# Mutating a nanobody against RNA polymerase subunit Rpo6

The target is DNA-directed RNA polymerase subunit Rpo6 from the TACK group of archaea.

Target sequence: MWKHIIKERSNKTSSKKEATIGPPKLTRFEKARIIGARALQIAMGAPILIQPTKERSSPIDIAIEELNRGVLPITIRRTLPDGVTSQDIPIKWLL

Starting nanobody sequence: EVQLVESGGGVVQPGGSLRLSCAASGFTFSLSNMSWVRQAPGKGPEWVSAIFLDSSYTYYADSVKGRFTISRDNSKNTLYLQMNSLRPEDTALYYCAKDTLEGGVLSDYISSQGTLVTVSS

The predicted pose of the binder on its target:
Amino acid sequence: MWKHIIKERSNKTSSKKEATIGPPKLTRFEKARIIGARALQIAMGAPILIQPTKERSSPIDIAIEELNRGVLPITIRRTLPDGVTSQDIPIKWLL
Amino acid sequence: EVQLVESGGGVVQPGGSLRLSCAASGFTFSLSNMSWVRQAPGKGPEWVSAIFLDSSYTYYADSVKGRFTISRDNSKNTLYLQMNSLRPEDTALYYCAKDTLEGGVLSDYISSQGTLVTVSS
Repeated sequence: MWKHIIKERSNKTSSKKEATIGPPKLTRFEKARIIGARALQIAMGAPILIQPTKERSSPIDIAIEELNRGVLPITIRRTLPDGVTSQDIPIKWLL
Repeated sequence: EVQLVESGGGVVQPGGSLRLSCAASGFTFSLSNMSWVRQAPGKGPEWVSAIFLDSSYTYYADSVKGRFTISRDNSKNTLYLQMNSLRPEDTALYYCAKDTLEGGVLSDYISSQGTLVTVSS
């Protein structure tokens, strides 16, 4: 299972906005992870990226709306089963 | 400091059951999504199950769906995995994991110890 990964990577970084590890869209699991992580930031005092309302006062509800509006500057790390090959993917590429 | 300590592993016969526990400390458990990851001998890690911070959503790998149940108790900072109808292919080290967001990059914190589950006849 664990194998040495390709040591050499291409220095031709594509300008294409695409995932090379995993599916082209956020999975339900990844969405839940993003919401939880962002809610924690908000609970710790991070600036909110949307206009707040009375109905949207909890950190979780705010994070859900921020994700839905595509305004989160969050990158997810997807890692191959070898545990060493990964891609950091801005979530905007996966919306 | 983040600590995740698993317990409840052991040796069981096929068709048996085990309940795993993960005691968490050093972070705000109620605001973290939690997961179970397993690694069988000679295989890569497999994400088995995950649970949303308020338990409103759960995920299961197809290999365990219908047999395993993830749950959490935020008042006790504890994550659980109820494993029923165990099969030899469920033999693995089981780790709990939390999400980590550093510098805008979302990745995983996985415990280093795990708890061993062995299913053999």

The site on Rpo6 combines a helical surface with a strand edge. The stretch from Arg28 to Ala43, together with Ile60, offers mostly nonpolar side chains around the small Gly36, along with the charged Arg33. Nearby, Thr75, Ile76 and Arg77 lie in a strand. Numbering runs sequentially along each chain and follows no antibody scheme.

All structures and binding outcomes here are computed, not measured. Each candidate is made from, and compared with, the template, meaning the best design so far.

## D108Q

The D108Q mutation gives a large predicted gain and enters the template. Binder Asp108 forms a salt bridge with target Arg33, whereas neutral Gln108 simply rests against it. Elsewhere, binder Tyr57 reaches target Ile60, binder Leu31 leaves target Leu40, and the backbone of binder Ser107 loses its hydrogen bond to Arg33. Since binder Asp99 already pairs with that arginine, a second acid may cost more to bury than it returns.

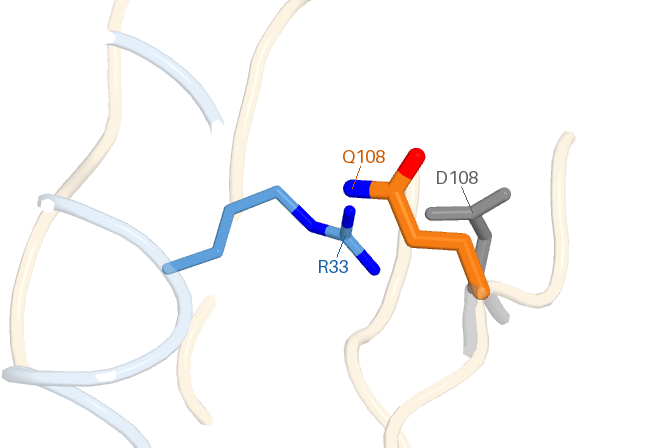
D108Q beside target Arg33, with the old side chain in gray, the new one in orange and the target in blue. Here and below, any dashes link polar atoms that lie close in one sampled model; the text goes by what most predictions agree on, which may be fewer bonds.

## G104L

With G104L, the nanobody is predicted to bind far worse, so the template stays. Binder Gly104 makes a backbone hydrogen bond with the backbone of target Thr75. The leucine candidate cannot be placed reliably, leaving its contacts unknown. The loop may need glycine's small size or unusual backbone angles to meet the strand.

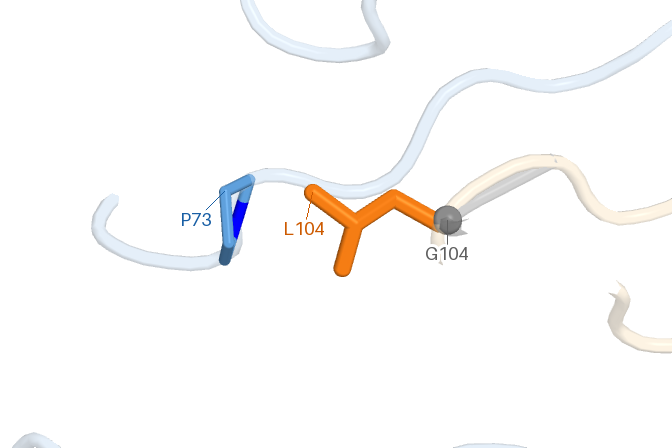
G104L near target Pro73.

## S107R

A large predicted loss follows from S107R, and serine stays. Binder Ser107 lies against target Arg77, while the candidate has no trustworthy bound arrangement. Extra bulk and positive charge near target Arg77 and Arg33 are a plausible cause.

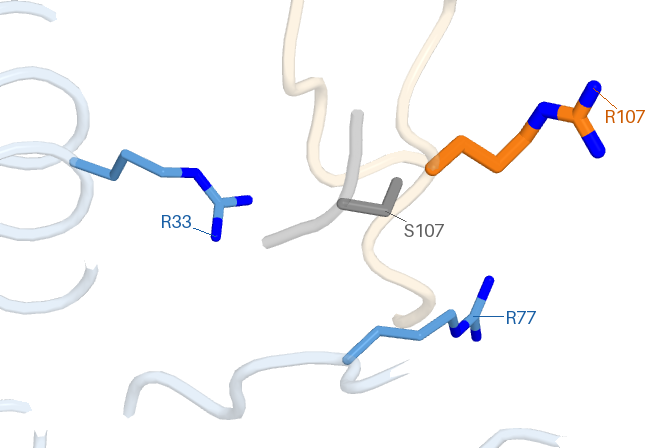
S107R laid onto the template's pose, with target Arg33 and Arg77.

## Y57F

The Y57F candidate is predicted to bind better and becomes the template. Binder Tyr57 touches target Ile60, and Phe57 keeps that contact while adding target Ala32. Removing the hydroxyl probably suits the ring to these nonpolar neighbors.

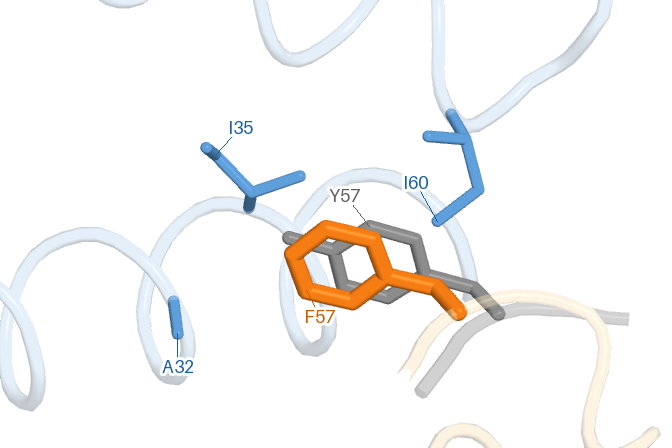
Y57F with target Ala32, Ile35 and Ile60.

## F52L

F52L produces a large predicted loss and is dropped. Binder Phe52 spans target Gly36, Ala39, Leu40 and Ile60, but leucine retains only Gly36. Despite some new contacts elsewhere, binder Asn33 loses its hydrogen bond to Gly36, and binder Phe57 and Tyr59 part from target Ile60 and Ala32, respectively. In this template, leucine appears to unsettle the surrounding fit.

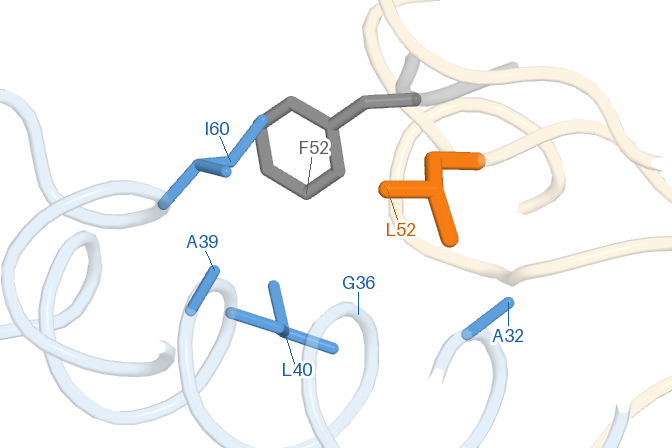
F52L with target Gly36, Ala39, Leu40 and Ile60.

## S35W

Predicted binding is far worse with S35W, which is discarded. Binder Ser35 sits against target Phe29, and no dependable pose emerges for the tryptophan candidate. There is probably too little room beside the target's ring for so large a side chain.

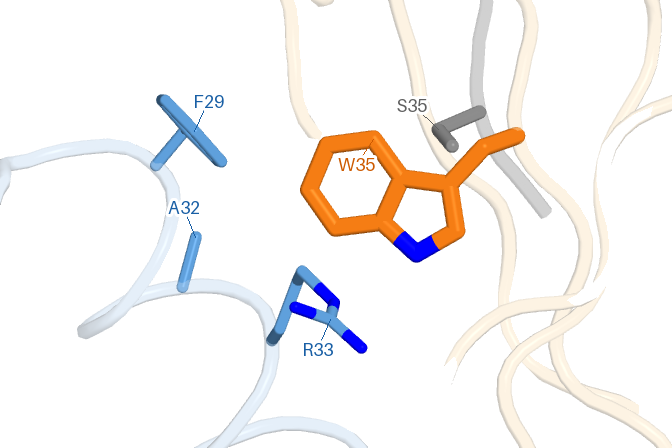
S35W with target Phe29, Ala32 and Arg33.

## N33W

N33W brings a large predicted loss, leaving the template unchanged. Binder Asn33 touches target Gly36 and hydrogen-bonds to its backbone. Tryptophan keeps the contact but loses the bond, and nearby packing shifts. Glycine leaves the helix backbone accessible, which may favor a short polar partner.

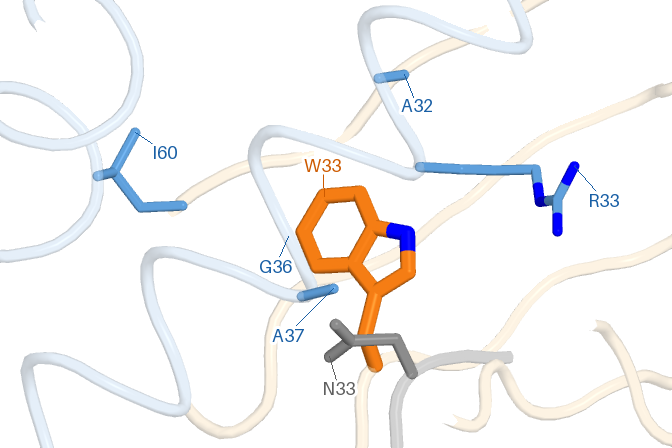
N33W with target Ala32, Arg33, Gly36 and Ala37.

## L106Q

The L106Q candidate is predicted to bind far worse and is set aside. Binder Leu106 nestles against target Arg33, Ile34 and Ala37, while its backbone hydrogen-bonds to those of target Thr75 and Arg77. With glutamine, the pose is uncertain. A polar amide is likely a poor match for this largely nonpolar space between helix and strand.

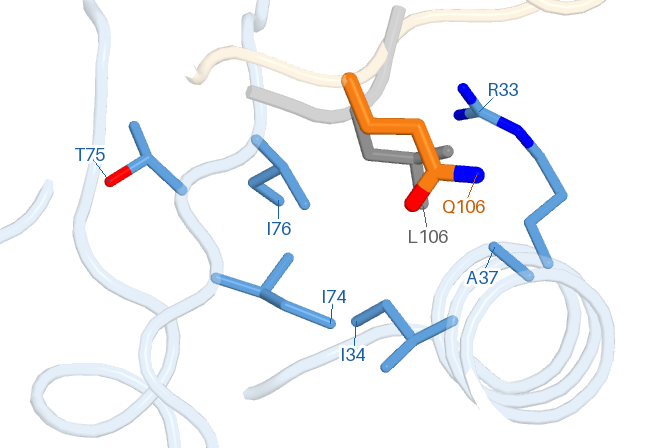
L106Q with target Arg33, Ile34, Ala37 and Ile76.

## L53W

L53W yields a predicted gain and joins D108Q+Y57F in the template. Binder Leu53 meets only target Leu40, whereas tryptophan also covers Ala39 and Ala43. Binder Phe52 shifts from target Ala39 and Leu40 to Ile35, and binder Phe57 leaves target Ala32. Broader nonpolar coverage may help, though its effect cannot be separated from this rearrangement.

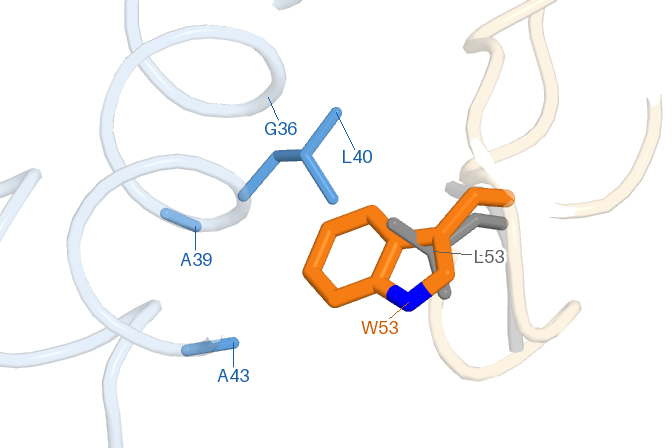
L53W with target Ala39, Leu40 and Ala43.

## V105K

V105K is predicted to bind worse, so valine remains. Binder Val105 lies across target Thr75 and Arg77, but lysine only grazes target Thr75 and Asp88. Binder Ser107 also loses touch with Arg77. Valine's preference for strand conformations may matter, as may repulsion between lysine and that arginine.

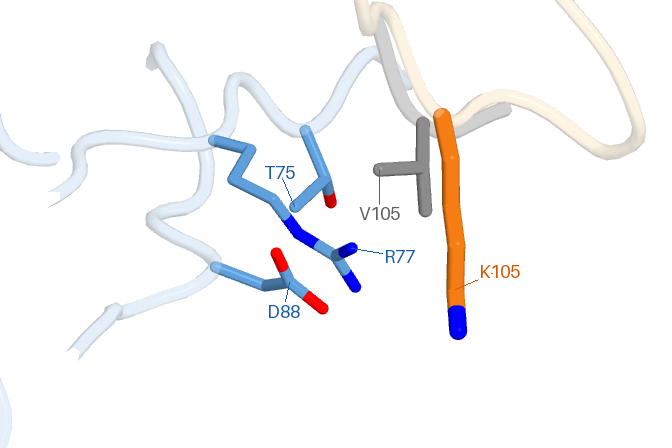
V105K with target Thr75, Arg77 and Asp88.

## D99E

D99E leaves predicted binding about the same and is not carried forward. At binder position 99, both aspartate and glutamate contact target Arg33 and form a salt bridge with it. The charge pairing seems to tolerate an extra methylene group.

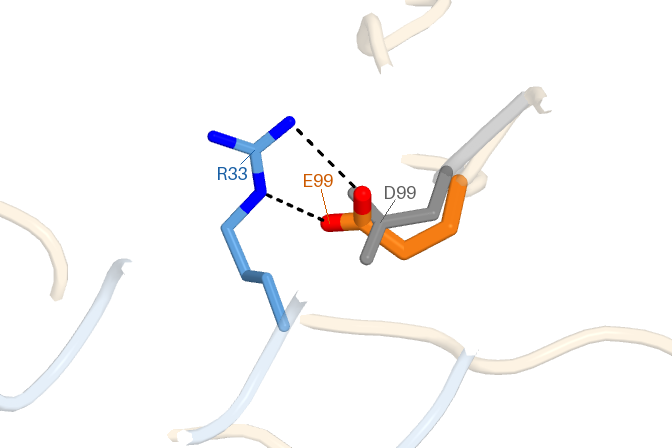
D99E beside target Arg33.

## L106I

The result of L106I is a predicted loss, and the template keeps leucine. Binder Ile106 preserves the backbone bonds to the target strand and the contact with target Ile34. It gains target Ala37, Ile74 and Ile76 but leaves Arg33, against which binder Asp99 also stops packing. Branching closer to the backbone may spoil the fit around Arg33.

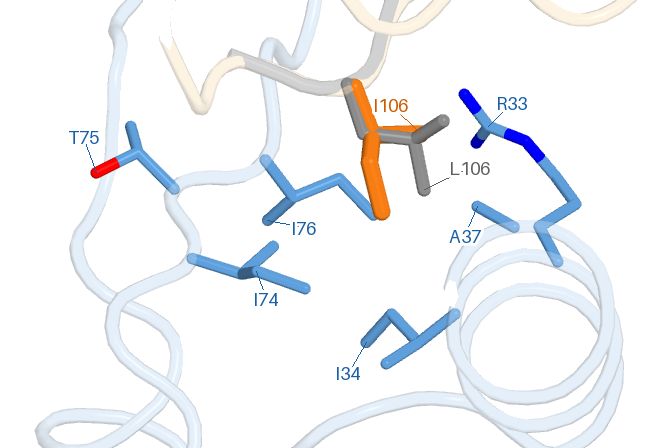
L106I with target Arg33, Ile34, Ala37, Ile74 and Ile76.

## L106F

L106F causes a large predicted loss and is not retained. Binder Phe106 keeps leucine's contacts and backbone bonds, adding target Ala37 and Ile76. Other contacts form too, but binder Ser35, Val105 and Gln108 separate from target Phe29, Thr75 and Arg33, respectively. The larger ring may fit only by displacing other parts of the interface.

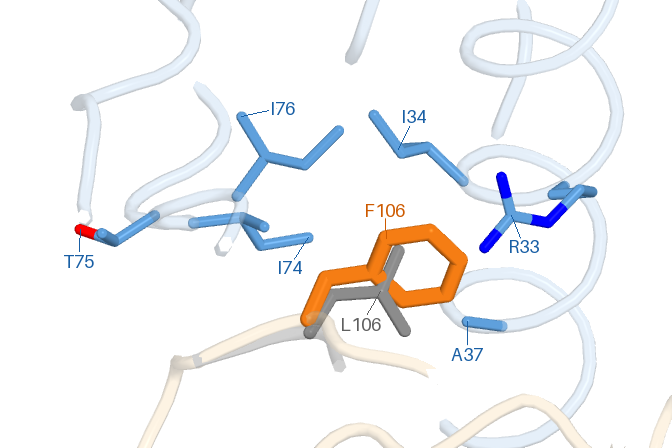
L106F with target Arg33, Ile34, Ala37 and Ile76.

## L101F

Predicted binding holds roughly steady with L101F, so the template stands. Binder Leu101 contacts target Gln41, and phenylalanine additionally reaches target Ala37 and Ile74. The ring appears to have room, but the contacts do not explain why it brings no benefit.

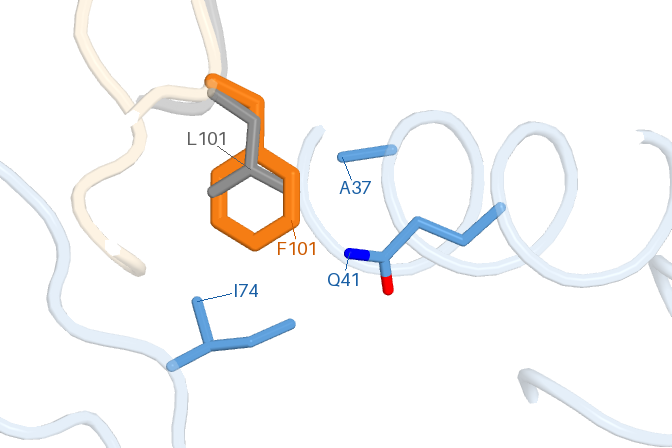
L101F with target Ala37, Gln41 and Ile74.

## N33Q

The N33Q candidate is predicted to bind far worse, and asparagine stays. Binder Gln33 loses the hydrogen bond to target Gly36 and only brushes Ala32, Arg33 and Gly36 on the helix. Binder Trp53 also leaves target Ala43. Both glutamine and tryptophan forfeit this bond, suggesting that asparagine's exact reach matters.

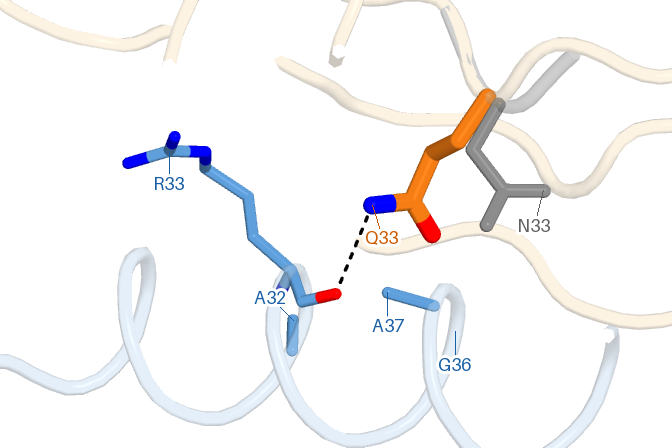
N33Q with target Ala32, Arg33 and Gly36.

## W53V

W53V makes no clear difference to predicted binding, and the template keeps tryptophan. Binder Val53 holds target Leu40 but gives up Ala39 and Ala43. Meanwhile, binder Phe52 returns from target Ile35 to Ala39 and Leu40, and binder Phe57 regains target Ala32. The neighbors seem to compensate, so size alone cannot explain tryptophan's advantage over leucine.

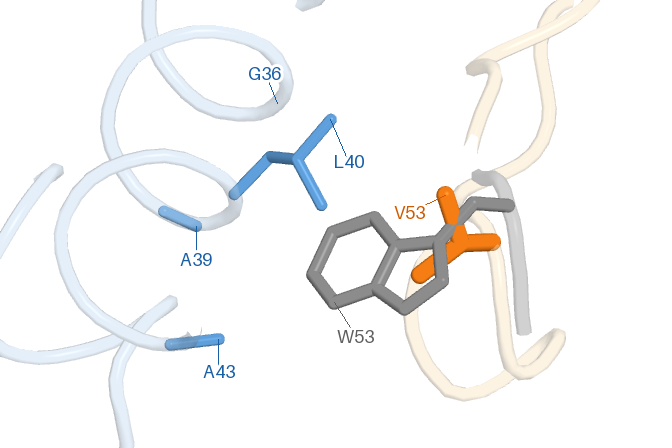
W53V with target Ala39, Leu40 and Ala43.

## F52I

F52I is predicted to bind about as well as the template and is not adopted. Binder Ile52 keeps target Ile60 but loses Ile35 and Gly36. Binder Phe57 picks up target Ala32 and Ile60, and binder Leu106 gains target Ala37, perhaps offsetting the loss. A ring at position 52 is therefore dispensable here. The contrast with F52L could reflect side-chain shape or the presence of binder Trp53, which that candidate lacks.

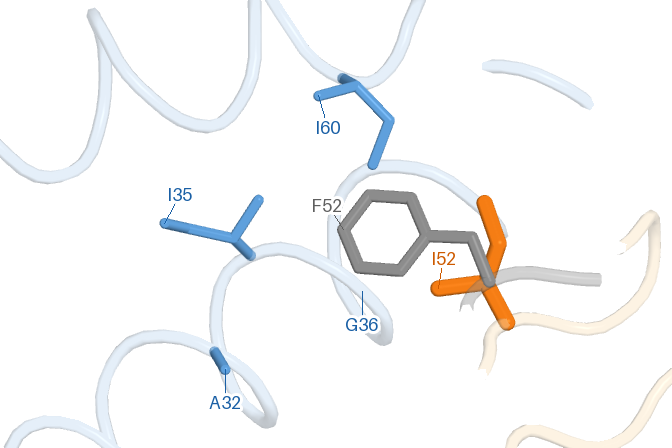
F52I with target Ile35, Gly36 and Ile60.

## L53W+Y57F+D108Q

The best design overall carries L53W+Y57F+D108Q and is predicted to bind far better than the starting nanobody, with a confidently modelled interface.

Final sequence: EVQLVESGGGVVQPGGSLRLSCAASGFTFSLSNMSWVRQAPGKGPEWVSAIFWDSSFTYYADSVKGRFTISRDNSKNTLYLQMNSLRPEDTALYYCAKDTLEGGVLSQYISSQGTLVTVSS

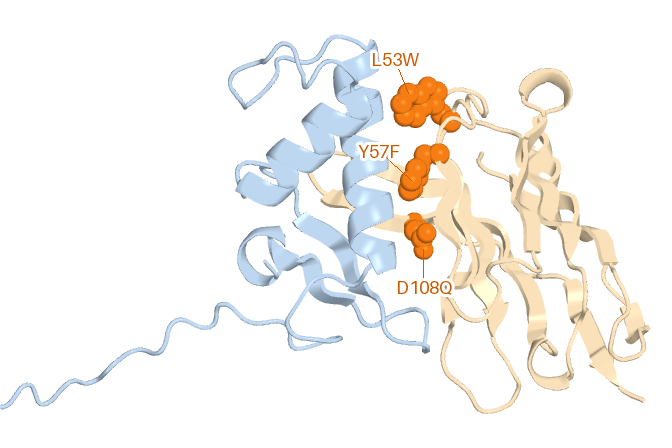
The final complex, with the target in pale blue, the binder in pale orange and the side chains of L53W+Y57F+D108Q as orange spheres.

## What Rpo6 wants from a binder

Along the target helix, the predictions favor asparagine at binder position 33 to bond with the Gly36 backbone, and a small serine at binder position 35 beside target Phe29. Around target Arg33, they favor neutral glutamine at binder position 108 and accept either acid at 99.

At the target strand, the favored binder segment is Gly104, Val105, Leu106 and Ser107. It supplies backbone hydrogen bonds to target Thr75 and Arg77 and seats leucine against target Arg33 and Ile34.

Binder positions 52, 53, 57 and 101 suit nonpolar side chains, with more latitude: phenylalanine or, alongside Trp53, isoleucine at 52, tryptophan or valine at 53, phenylalanine at 57, and leucine or phenylalanine at 101.

The predictions disfavor added bulk at binder positions 33, 35 and 104, positive charge at 105 and 107, and polar, beta-branched or aromatic replacements for Leu106. Leucine at 52 is also disfavored, at least alongside Leu53. Touching more of the target does not by itself bring a predicted gain.